The target was the bacterial small ribosomal subunit protein uS17.

Target sequence: MSETTVERGTRKVRKGTVVSKSGDKSITVRVERRLLHPIYGKVVKTSKKFHAHDEANVAKVGDTVTIMETRPLSKTKRWRLVSVEEK

Starting nanobody, numbered sequentially along the chain: QVQLQESGGGLVQAGGSLRLSCAASGSTSHILNWGWYRQAPGKEREQVAGITADGDINYADSVKGRFTISRDNDTVYLQMNSLKPEDTAVYYCAASHNYLDRYTGRMNYWGQGTQVTVSS

Backbone model:
């Protein structure tokens, strides 16, 4: 994930891979992040899962997608699908 | 790849109607955004109408109340009523994999265009 600070009015954007779907227009997106280990100085990959809304049900497991921060749609769903990368 | 094919253009008298169609073929499952654009001679291309996969619709102010966009699966329509000579242009269908492209006009795919000519 880029650490780029974005100016006023910009909602956060994440790019990742769809790892699961539910029947309520929900997708789970895994976003990888590369960090430099503070002690050992080597690159460490971590990941985080985001729950996103896919109103049109267009994303499939395995797709690379971009999600954007939105108003909460449920307890855990604060993101929505913005784009699907063409393979 | 997605291919877009417009049809329905032609010559019509002012006050008349035309219905444009845009058939999308190929890898269409990830299209999130469709639009109709037009370009008159000597002018920049402008968005006329847009529709998203989640059903959001927008129109240019110059066509509101006269034009209606709709979508049936991979076919998008533009119903143009009460046509005026200033509506004369080449009309393009466009599609994108990104909801935000409707704000920039940087659509992924474009049709060849269909001529609409409105005579007085």
């Amino acid at each position: 994930m880029s650490e780029t600070t974005v100016e006023r009015g910009t909602r956060k954007v994440r790019k990742g891979t769809v790892v699961s779907k539910s029947g309520d227009k929900s997708i789970t997106v895994r976003v990888e992040r590369r960090l430099l280990h503070p002690i050992y100085g080597k690159v460490v990959k971590t990941s985080k899962k985001f729950h996103a809304h896919d109103e049109a049900n267009v994303a499939k497991v395995g797709d690379t997608v971009t999600i954007m921060e939105t108003r909460p749609l449920s307890k855990t769903k604060r993101w929505r699908l913005v784009s699907v990368e063409e393979k | 790849q997605v291919q877009l094919q417009e049809s329905g253009g032609g010559l019509v008298q002012a006050g008349g109607s035309l219905r444009l169609s845009c058939a999308a073929s190929g890898s269409t499952s990830h299209i999130l955004n469709w639009g109709w654009y037009r370009q008159a001679p000597g002018k920049e291309r402008e968005q006329v109408a847009g529709i998203t996969a989640d059903g959001d619709i927008n129109y240019a102010d110059s066509v509101k109340g006269r034009f209606t966009i709709s979508r049936d699966n991979d076919t998008v329509y533009l119903q143009m009523n009460s046509l005026k000579p200033e509506d004369t242009a080449v009309y393009y269908c466009a599609a994108s994999h990104n909801y935000l492209d409707r704000y920039t006009g940087r659509m992924n795919y474009w049709g060849q265009g269909t001529q609409v000519t409105v005579s007085s």

Every structure and outcome described here was predicted by computer, and no binding was measured.

## Mutant 1: S29K

The mutation S29K, in the binder's CDR1 loop, ranked worse than the starting design. Ser29 had only grazed the target's Val58 and Lys60, and with lysine there the model could not place the binder reliably. Repulsion from Lys60 may have contributed, but without a dependable structure the cause stayed uncertain.

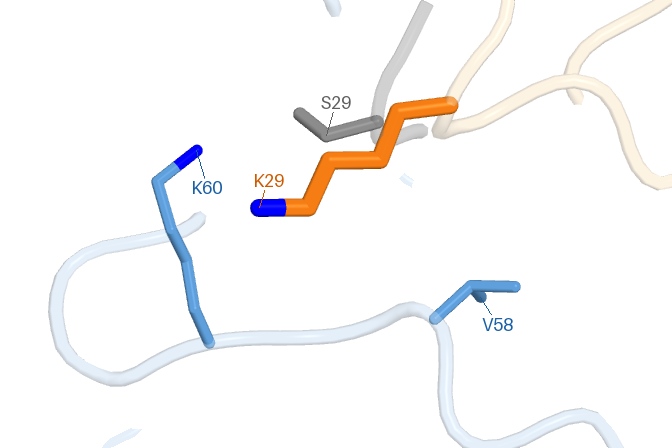
S29K is shown near the target's Val58 and Lys60, with the old side chain in gray, the new one in orange and target residues in blue. Here and below, any dashes link polar atoms that lie close in one sampled model; the text follows the consensus of the predictions, so the two can differ.

## Mutant 2: H30I and Y99E

H30I in CDR1 and Y99E in CDR3 were together disfavored by the calculation, and no reliable complex emerged. His30 had hydrogen-bonded to the target's Asp63 and rested against Val84. Tyr99 had lain against the target's Leu81 and Val82, with a backbone-to-backbone hydrogen bond to the latter. An isoleucine side chain cannot form hydrogen bonds, and glutamate suits a nonpolar surface poorly, so either mutation could have been responsible.

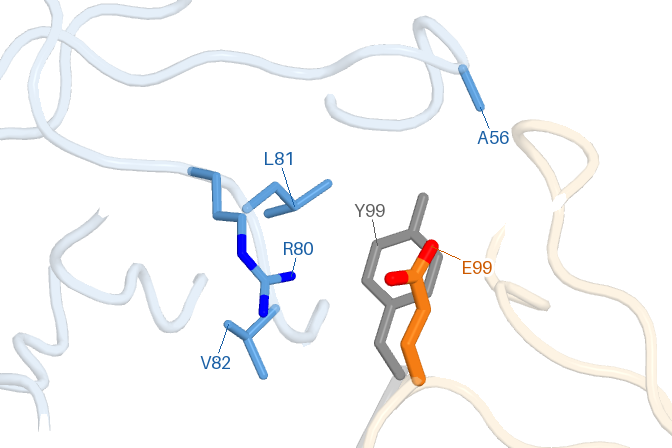
Y99E is overlaid on the earlier design's pose, near the target's Ala56, Arg80, Leu81 and Val82.

## Mutant 3: L32T and L100N

Combining L32T in CDR1 with L100N in CDR3 was expected to hurt. Leu32 had nestled against the target's Val58 and Ser83, and Leu100 against its Val82. Both replacements were more polar, and the binder's placement became uncertain. Lost hydrophobic contact was a plausible cause, although the two positions could not be judged separately.

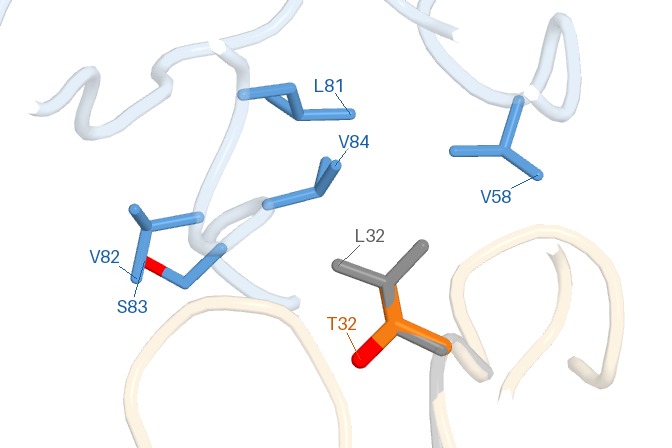
L32T is superimposed on the earlier design's pose, beside the target's Val58 and Leu81 to Val84.

## Mutant 4: Y109M

With Y109M in CDR3, the ranking stayed about the same. Tyr109 had only brushed the target's Glu86, and methionine made no consistent contact. The ring apparently contributed little in the starting design, which remained the running best.

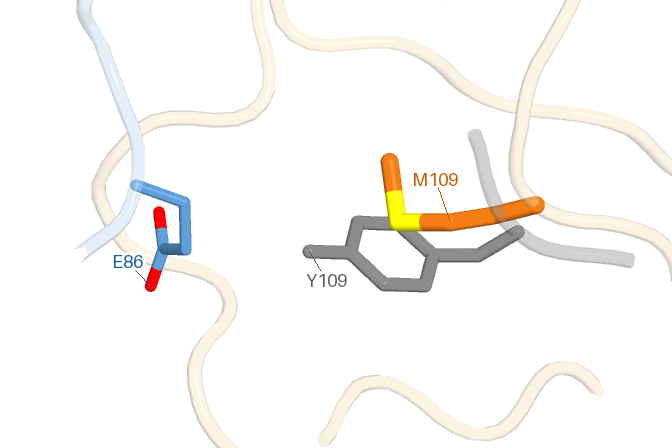
Y109M is shown with the target's Glu86.

## Mutant 5: S29G and L32K

Two CDR1 mutations, S29G and L32K, made the nanobody less likely to bind, by the model. No trustworthy pose was found. Glycine removed a side chain that hardly reached the target and may have loosened the loop. Lysine brought a charge to where Leu32 had met the target's Val58 and Ser83, and burying a charge without a partner is generally costly. Either effect could have mattered.

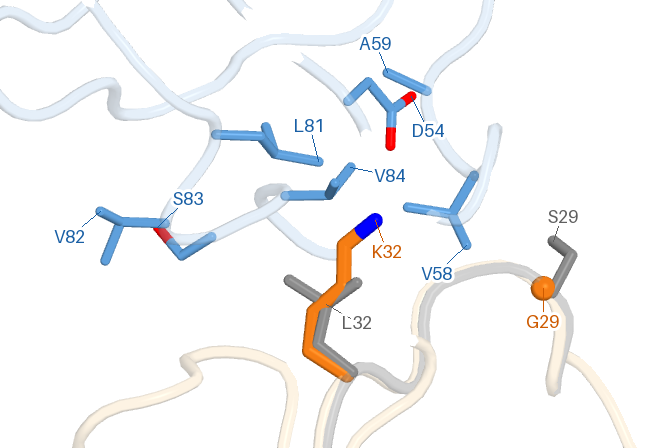
L32K and S29G are laid onto the earlier design's pose, near the target's Asp54, Val58, Ala59 and Leu81 to Val84.

## Mutant 6: L32F

On its own, L32F ranked worse than the starting design and left the binding mode unresolved. Phenylalanine kept the position hydrophobic but replaced a branched side chain with a larger, flat ring. This suggested that shape mattered beside the target's Val58 and Ser83, and that nonpolar character alone was not enough.

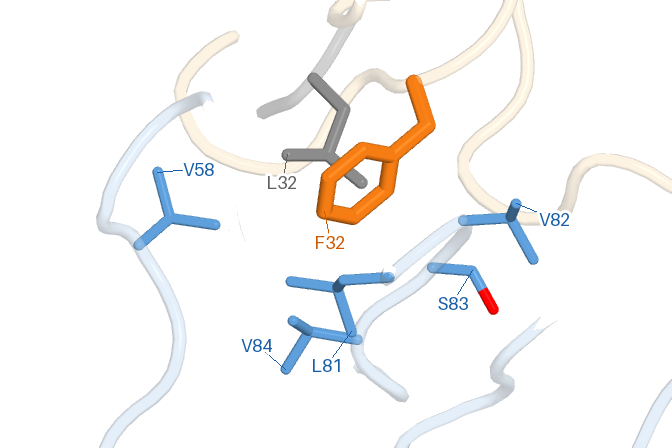
L32F appears beside the target's Val58 and Leu81 to Val84.

## Mutant 7: S29R

The calculation favored S29R, and this mutant became the running best. Where serine had scarcely reached the target, Arg29 formed a salt bridge with its Asp63, hydrogen-bonded to the backbone of Val58 and lay against Lys60. Elsewhere, the binder's Leu100 gained contact with the target's Met68, while His30 lost its hydrogen bond to Asp63.

Arginine and lysine are both positive, so charge alone could not explain the contrast with S29K. Arginine's longer reach and forked guanidinium group probably let it engage both Asp63 and the backbone, offsetting the like charge of nearby Lys60.

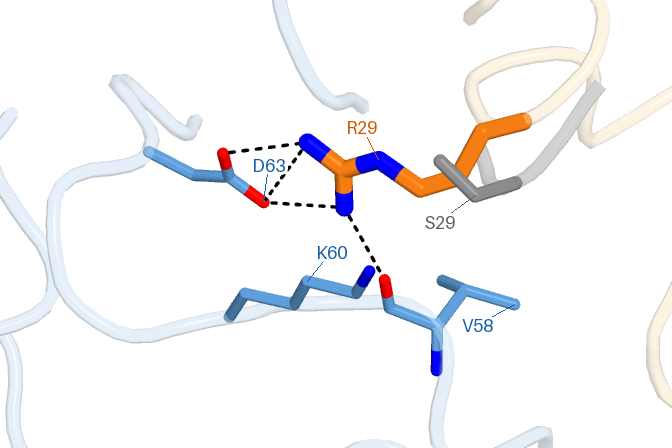
S29R is shown with the target's Val58, Lys60 and Asp63.

## Mutant 8: L32H

Added to the design carrying Arg29, L32H ranked far worse. The model no longer settled on a complex. Histidine put a rigid, polar ring where leucine had touched the target's Val58 and Ser83, so both its shape and its need for hydrogen-bond partners may have counted against it.

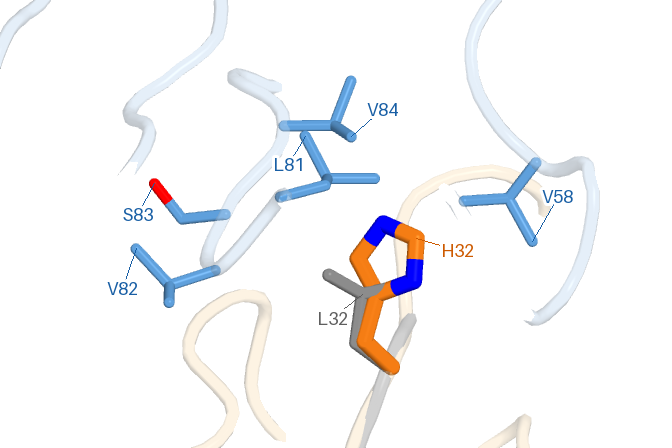
L32H is overlaid on the earlier design's pose, next to the target's Val58 and Leu81 to Val84.

## Mutant 9: N98S

N98S in CDR3 was expected to help, and it joined S29R in the running best. Asn98 had rested against the target's Ser83. Serine kept that contact and added a hydrogen bond to the backbone of the target's Val82. The binder's neighbors His97 and Tyr99 already bonded backbone to backbone with this strand, and a short hydroxyl side chain probably fitted well where the chains ran so close.

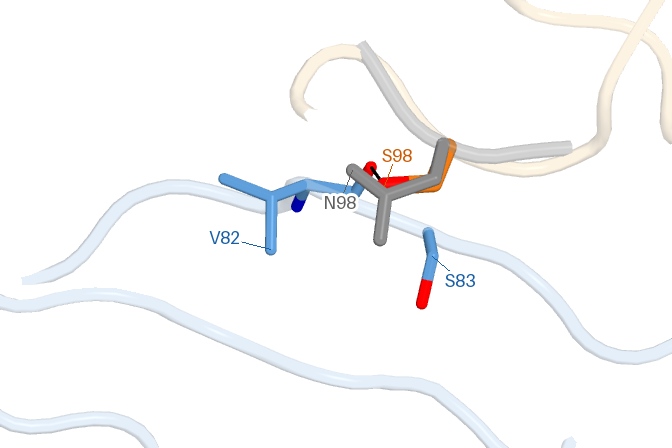
N98S is shown beside the target's Val82 and Ser83.

## Mutant 10: L32V and Y109T

The pair L32V and Y109T was disfavored by the calculation. The shorter Val32 still reached the target's Val58 but no longer Ser83. Tyr109 hydrogen-bonded to the target's Glu86 in the running best, whereas threonine made no lasting contact. The binder's His30 regained its bond to Asp63 but left Glu86, and its Tyr99 lost touch with Leu81. The interface seemed to have shifted, and neither mutation could be blamed alone.

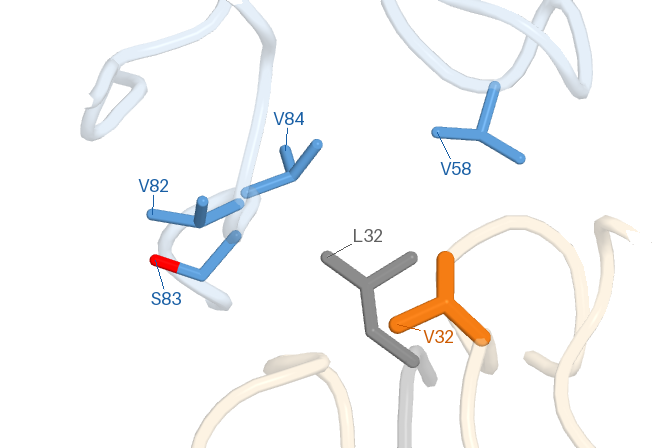
L32V is drawn with the target's Val58, Val82, Ser83 and Val84.

## Mutant 11: A53F

By the model, A53F in CDR2 made binding far less likely. Ala53 had sat just within reach of the target's Ala56, and the mutant could not be positioned with confidence. A light contact need not mean spare room, and the large ring may have crowded the target or distorted its own loop.

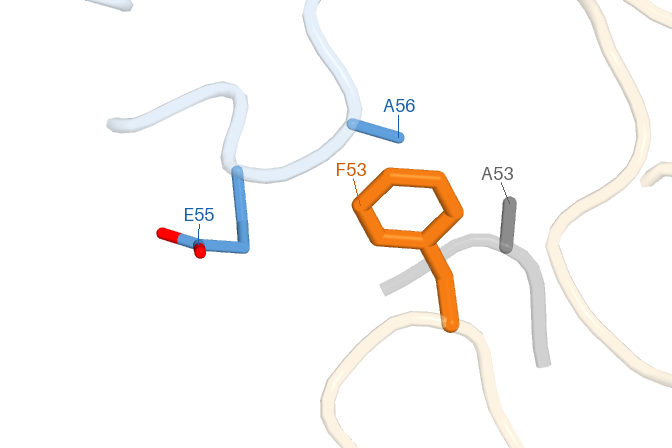
A53F is shown near the target's Glu55 and Ala56.

## Mutant 12: N58Y

N58Y in CDR2 was expected neither to help nor to hurt, and it was not kept. Neither asparagine nor tyrosine at this binder position made steady contact with the target, consistent with a site outside the interface.

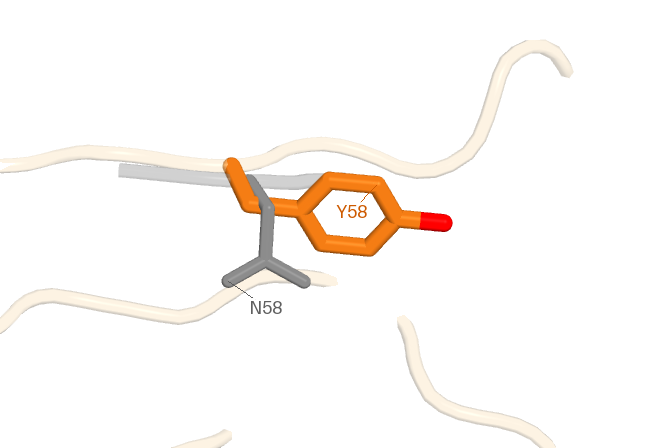
N58Y is shown with no target residue close enough to draw.

## Mutant 13: L32M

The L32M mutant ranked worse than the running best. Methionine kept leucine's contacts with the target's Val58 and Ser83 and also reached Leu81 and Val82. However, the backbone hydrogen bond between the binder's His97 and the target's Val84 disappeared. The longer side chain may have nudged CDR3 off the strand, gaining local contact at the expense of backbone pairing.

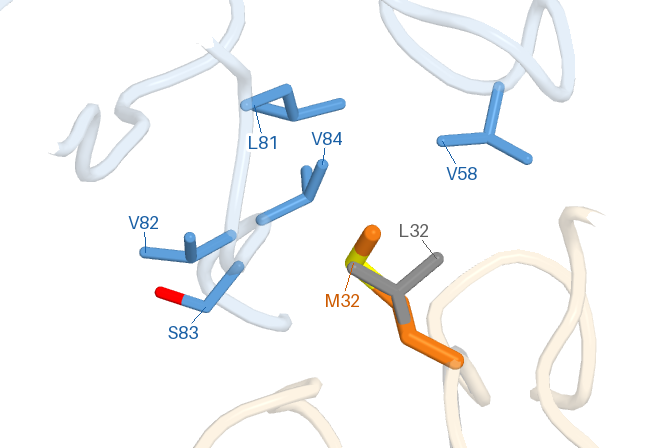
L32M appears with the target's Val58 and Leu81 to Val84.

## Mutant 14: S98D

S98D was strongly disfavored by the calculation and gave no dependable structure. Ser98 had touched the target's Ser83 and hydrogen-bonded to the backbone of Val82. Unlike serine or the original asparagine, a charged aspartate side chain cannot donate a hydrogen bond, and it was probably ill suited to sit close to the strand's carbonyl oxygens.

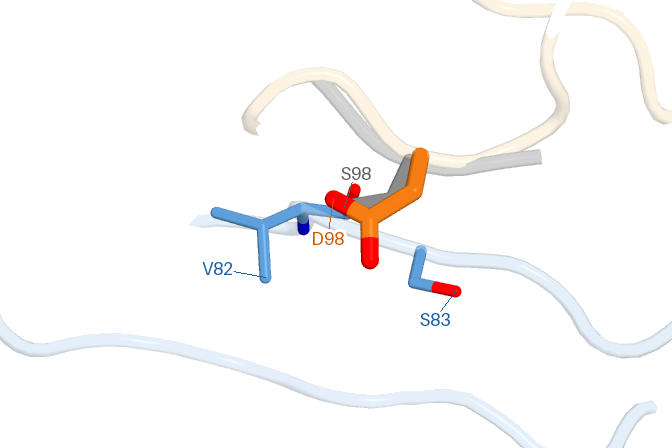
S98D is drawn beside the target's Val82 and Ser83.

## Mutant 15: H30K and H97R

With H30K in CDR1 and H97R in CDR3, the design ranked far better, and both mutations entered the running best. His30 had rested against the target's Val84 and Glu86. Lys30 kept the Val84 contact, formed a salt bridge with Asp63 and hydrogen-bonded to the backbone of Glu85 and Glu86.

Arg97 preserved histidine's backbone pairing with the target's Val84 and its contact with Glu86. It also leaned against Val84, made a further hydrogen bond to that residue's backbone and formed a salt bridge with Glu86. Histidine is mostly uncharged at neutral pH, so longer, positive side chains plausibly matched this acidic patch better. The credit belonged to the pair, since neither was tried alone.

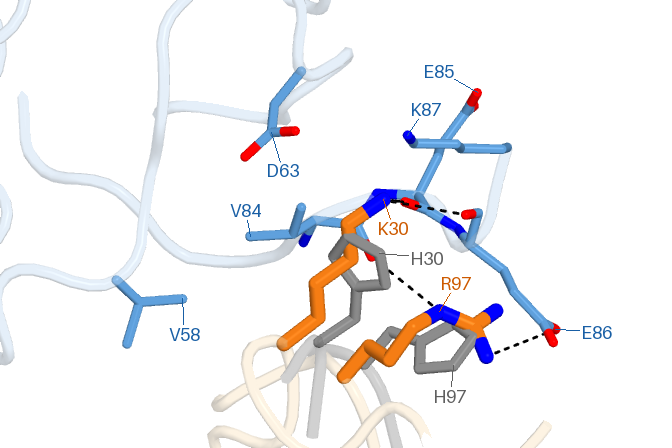
H30K and H97R are shown with the target's Val58, Asp63 and Val84 to Lys87.

## Mutant 16: L32F

L32F was tried again on the new running best, where it was expected to hurt greatly. As before, replacing the leucine that met the target's Val58 and Ser83 left the model without a reliable pose. The added salt bridges apparently could not make up for a poorly fitting ring.

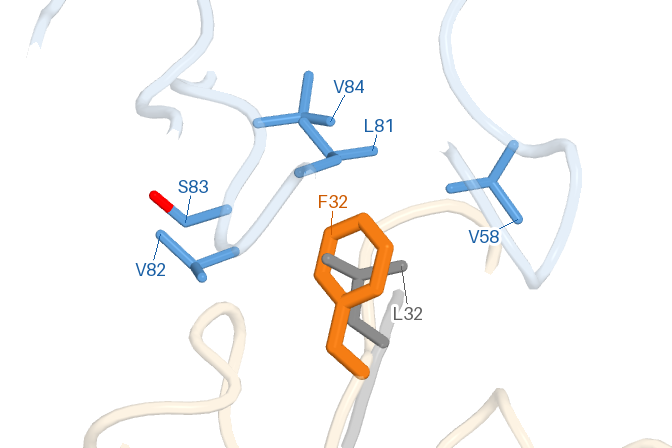
L32F is shown against the target's Val58 and Leu81 to Val84.

## Mutant 17: D54T and R102P

D54T in CDR2 and R102P in CDR3 left the ranking essentially unchanged and were not carried forward. The binder's Thr54 touched the target's Glu55 as aspartate had, and neither Arg102 nor Pro102 engaged the target consistently. Removing a negative charge beside a glutamate might have seemed useful, but no benefit appeared in this combination.

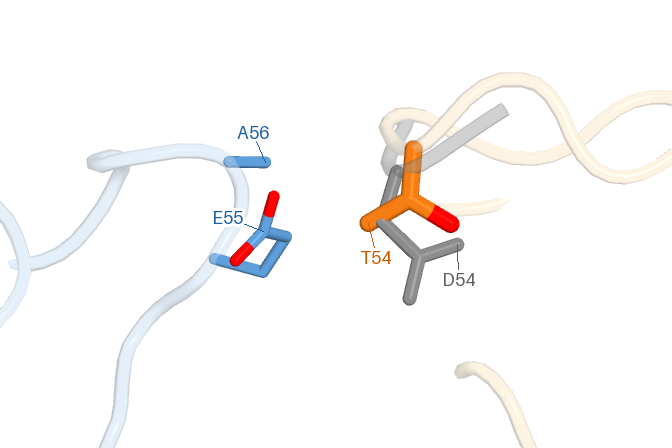
D54T is shown near the target's Glu55 and Ala56.

## Mutant 18: D54T and N58D

The calculation was about neutral toward D54T with N58D, so the running best stood. Thr54 now touched the target's Ala56 as well as Glu55, while binder position 58 had no steady partner before or after. The extra contact seemed to count for little.

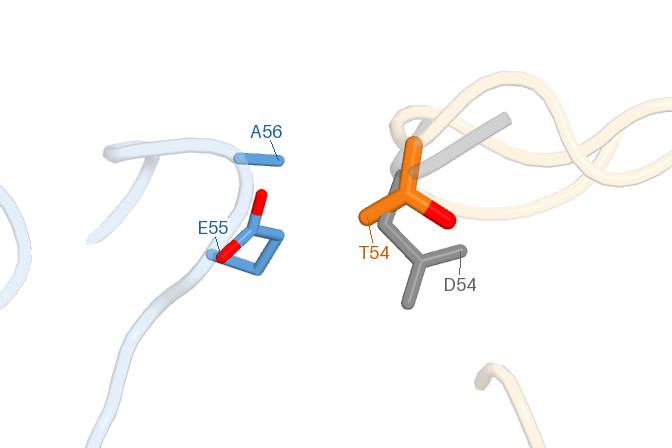
D54T is drawn with the target's Glu55 and Ala56.

## Mutant 19: T52Q and D54T

The CDR2 pair T52Q and D54T ranked about level with the running best and was not adopted. Neither Thr52 nor Gln52 held a contact with the target, and Thr54 again lay against the target's Glu55. Across its three pairings, threonine looked interchangeable with aspartate at binder position 54.

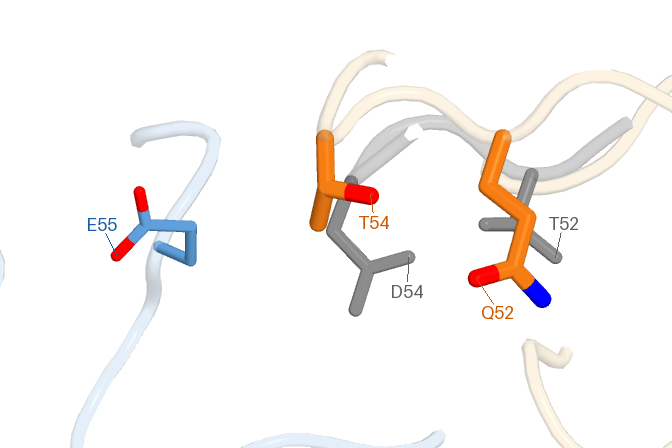
D54T and T52Q are shown with the target's Glu55.

## The final design and what the predictions favored

The best design overall was mutant 15, which carried S29R, H30K, H97R and N98S. It ranked far better than the start, although its interface was predicted with only moderate confidence.

Final sequence: QVQLQESGGGLVQAGGSLRLSCAASGSTRKILNWGWYRQAPGKEREQVAGITADGDINYADSVKGRFTISRDNDTVYLQMNSLKPEDTAVYYCAASRSYLDRYTGRMNYWGQGTQVTVSS

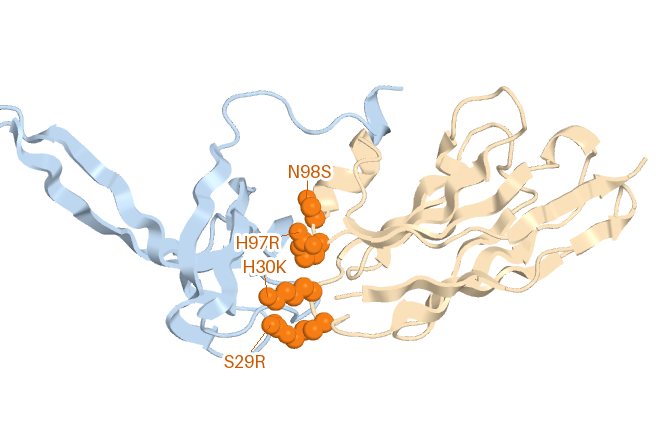
The whole final complex is shown with the target in pale blue, the binder in pale orange and the side chains that differ from the start as orange spheres.

The predictions favored a binder whose CDR3 ran along the target strand from Leu81 to Val84, with backbone hydrogen bonds from binder positions 97 and 99. Large side chains with nonpolar surfaces, Tyr99 and Leu100, covered the target's Met68, Leu81 and Val82. Their polar replacements were disfavored, though only tested alongside other mutations. At position 98, small, neutral serine was preferred. Its hydrogen bond to Val82 was not seen in the final model, so its size may have mattered as much as that bond.

Beside this strand, the calculation favored long, positive side chains that reached both acidic groups and backbone: Arg29 and Lys30 toward the target's Asp63, and Arg97 toward its Glu86. Position 32 was best left as leucine against the target's Val58 and Ser83, since every mutant that changed it ranked worse. The changes tried at binder positions 52, 54, 58 and 102 made little difference. By the model, the main things to avoid were lysine at position 29, a ring or a longer chain at 32, a bulky group at 53 and a negative charge at 98.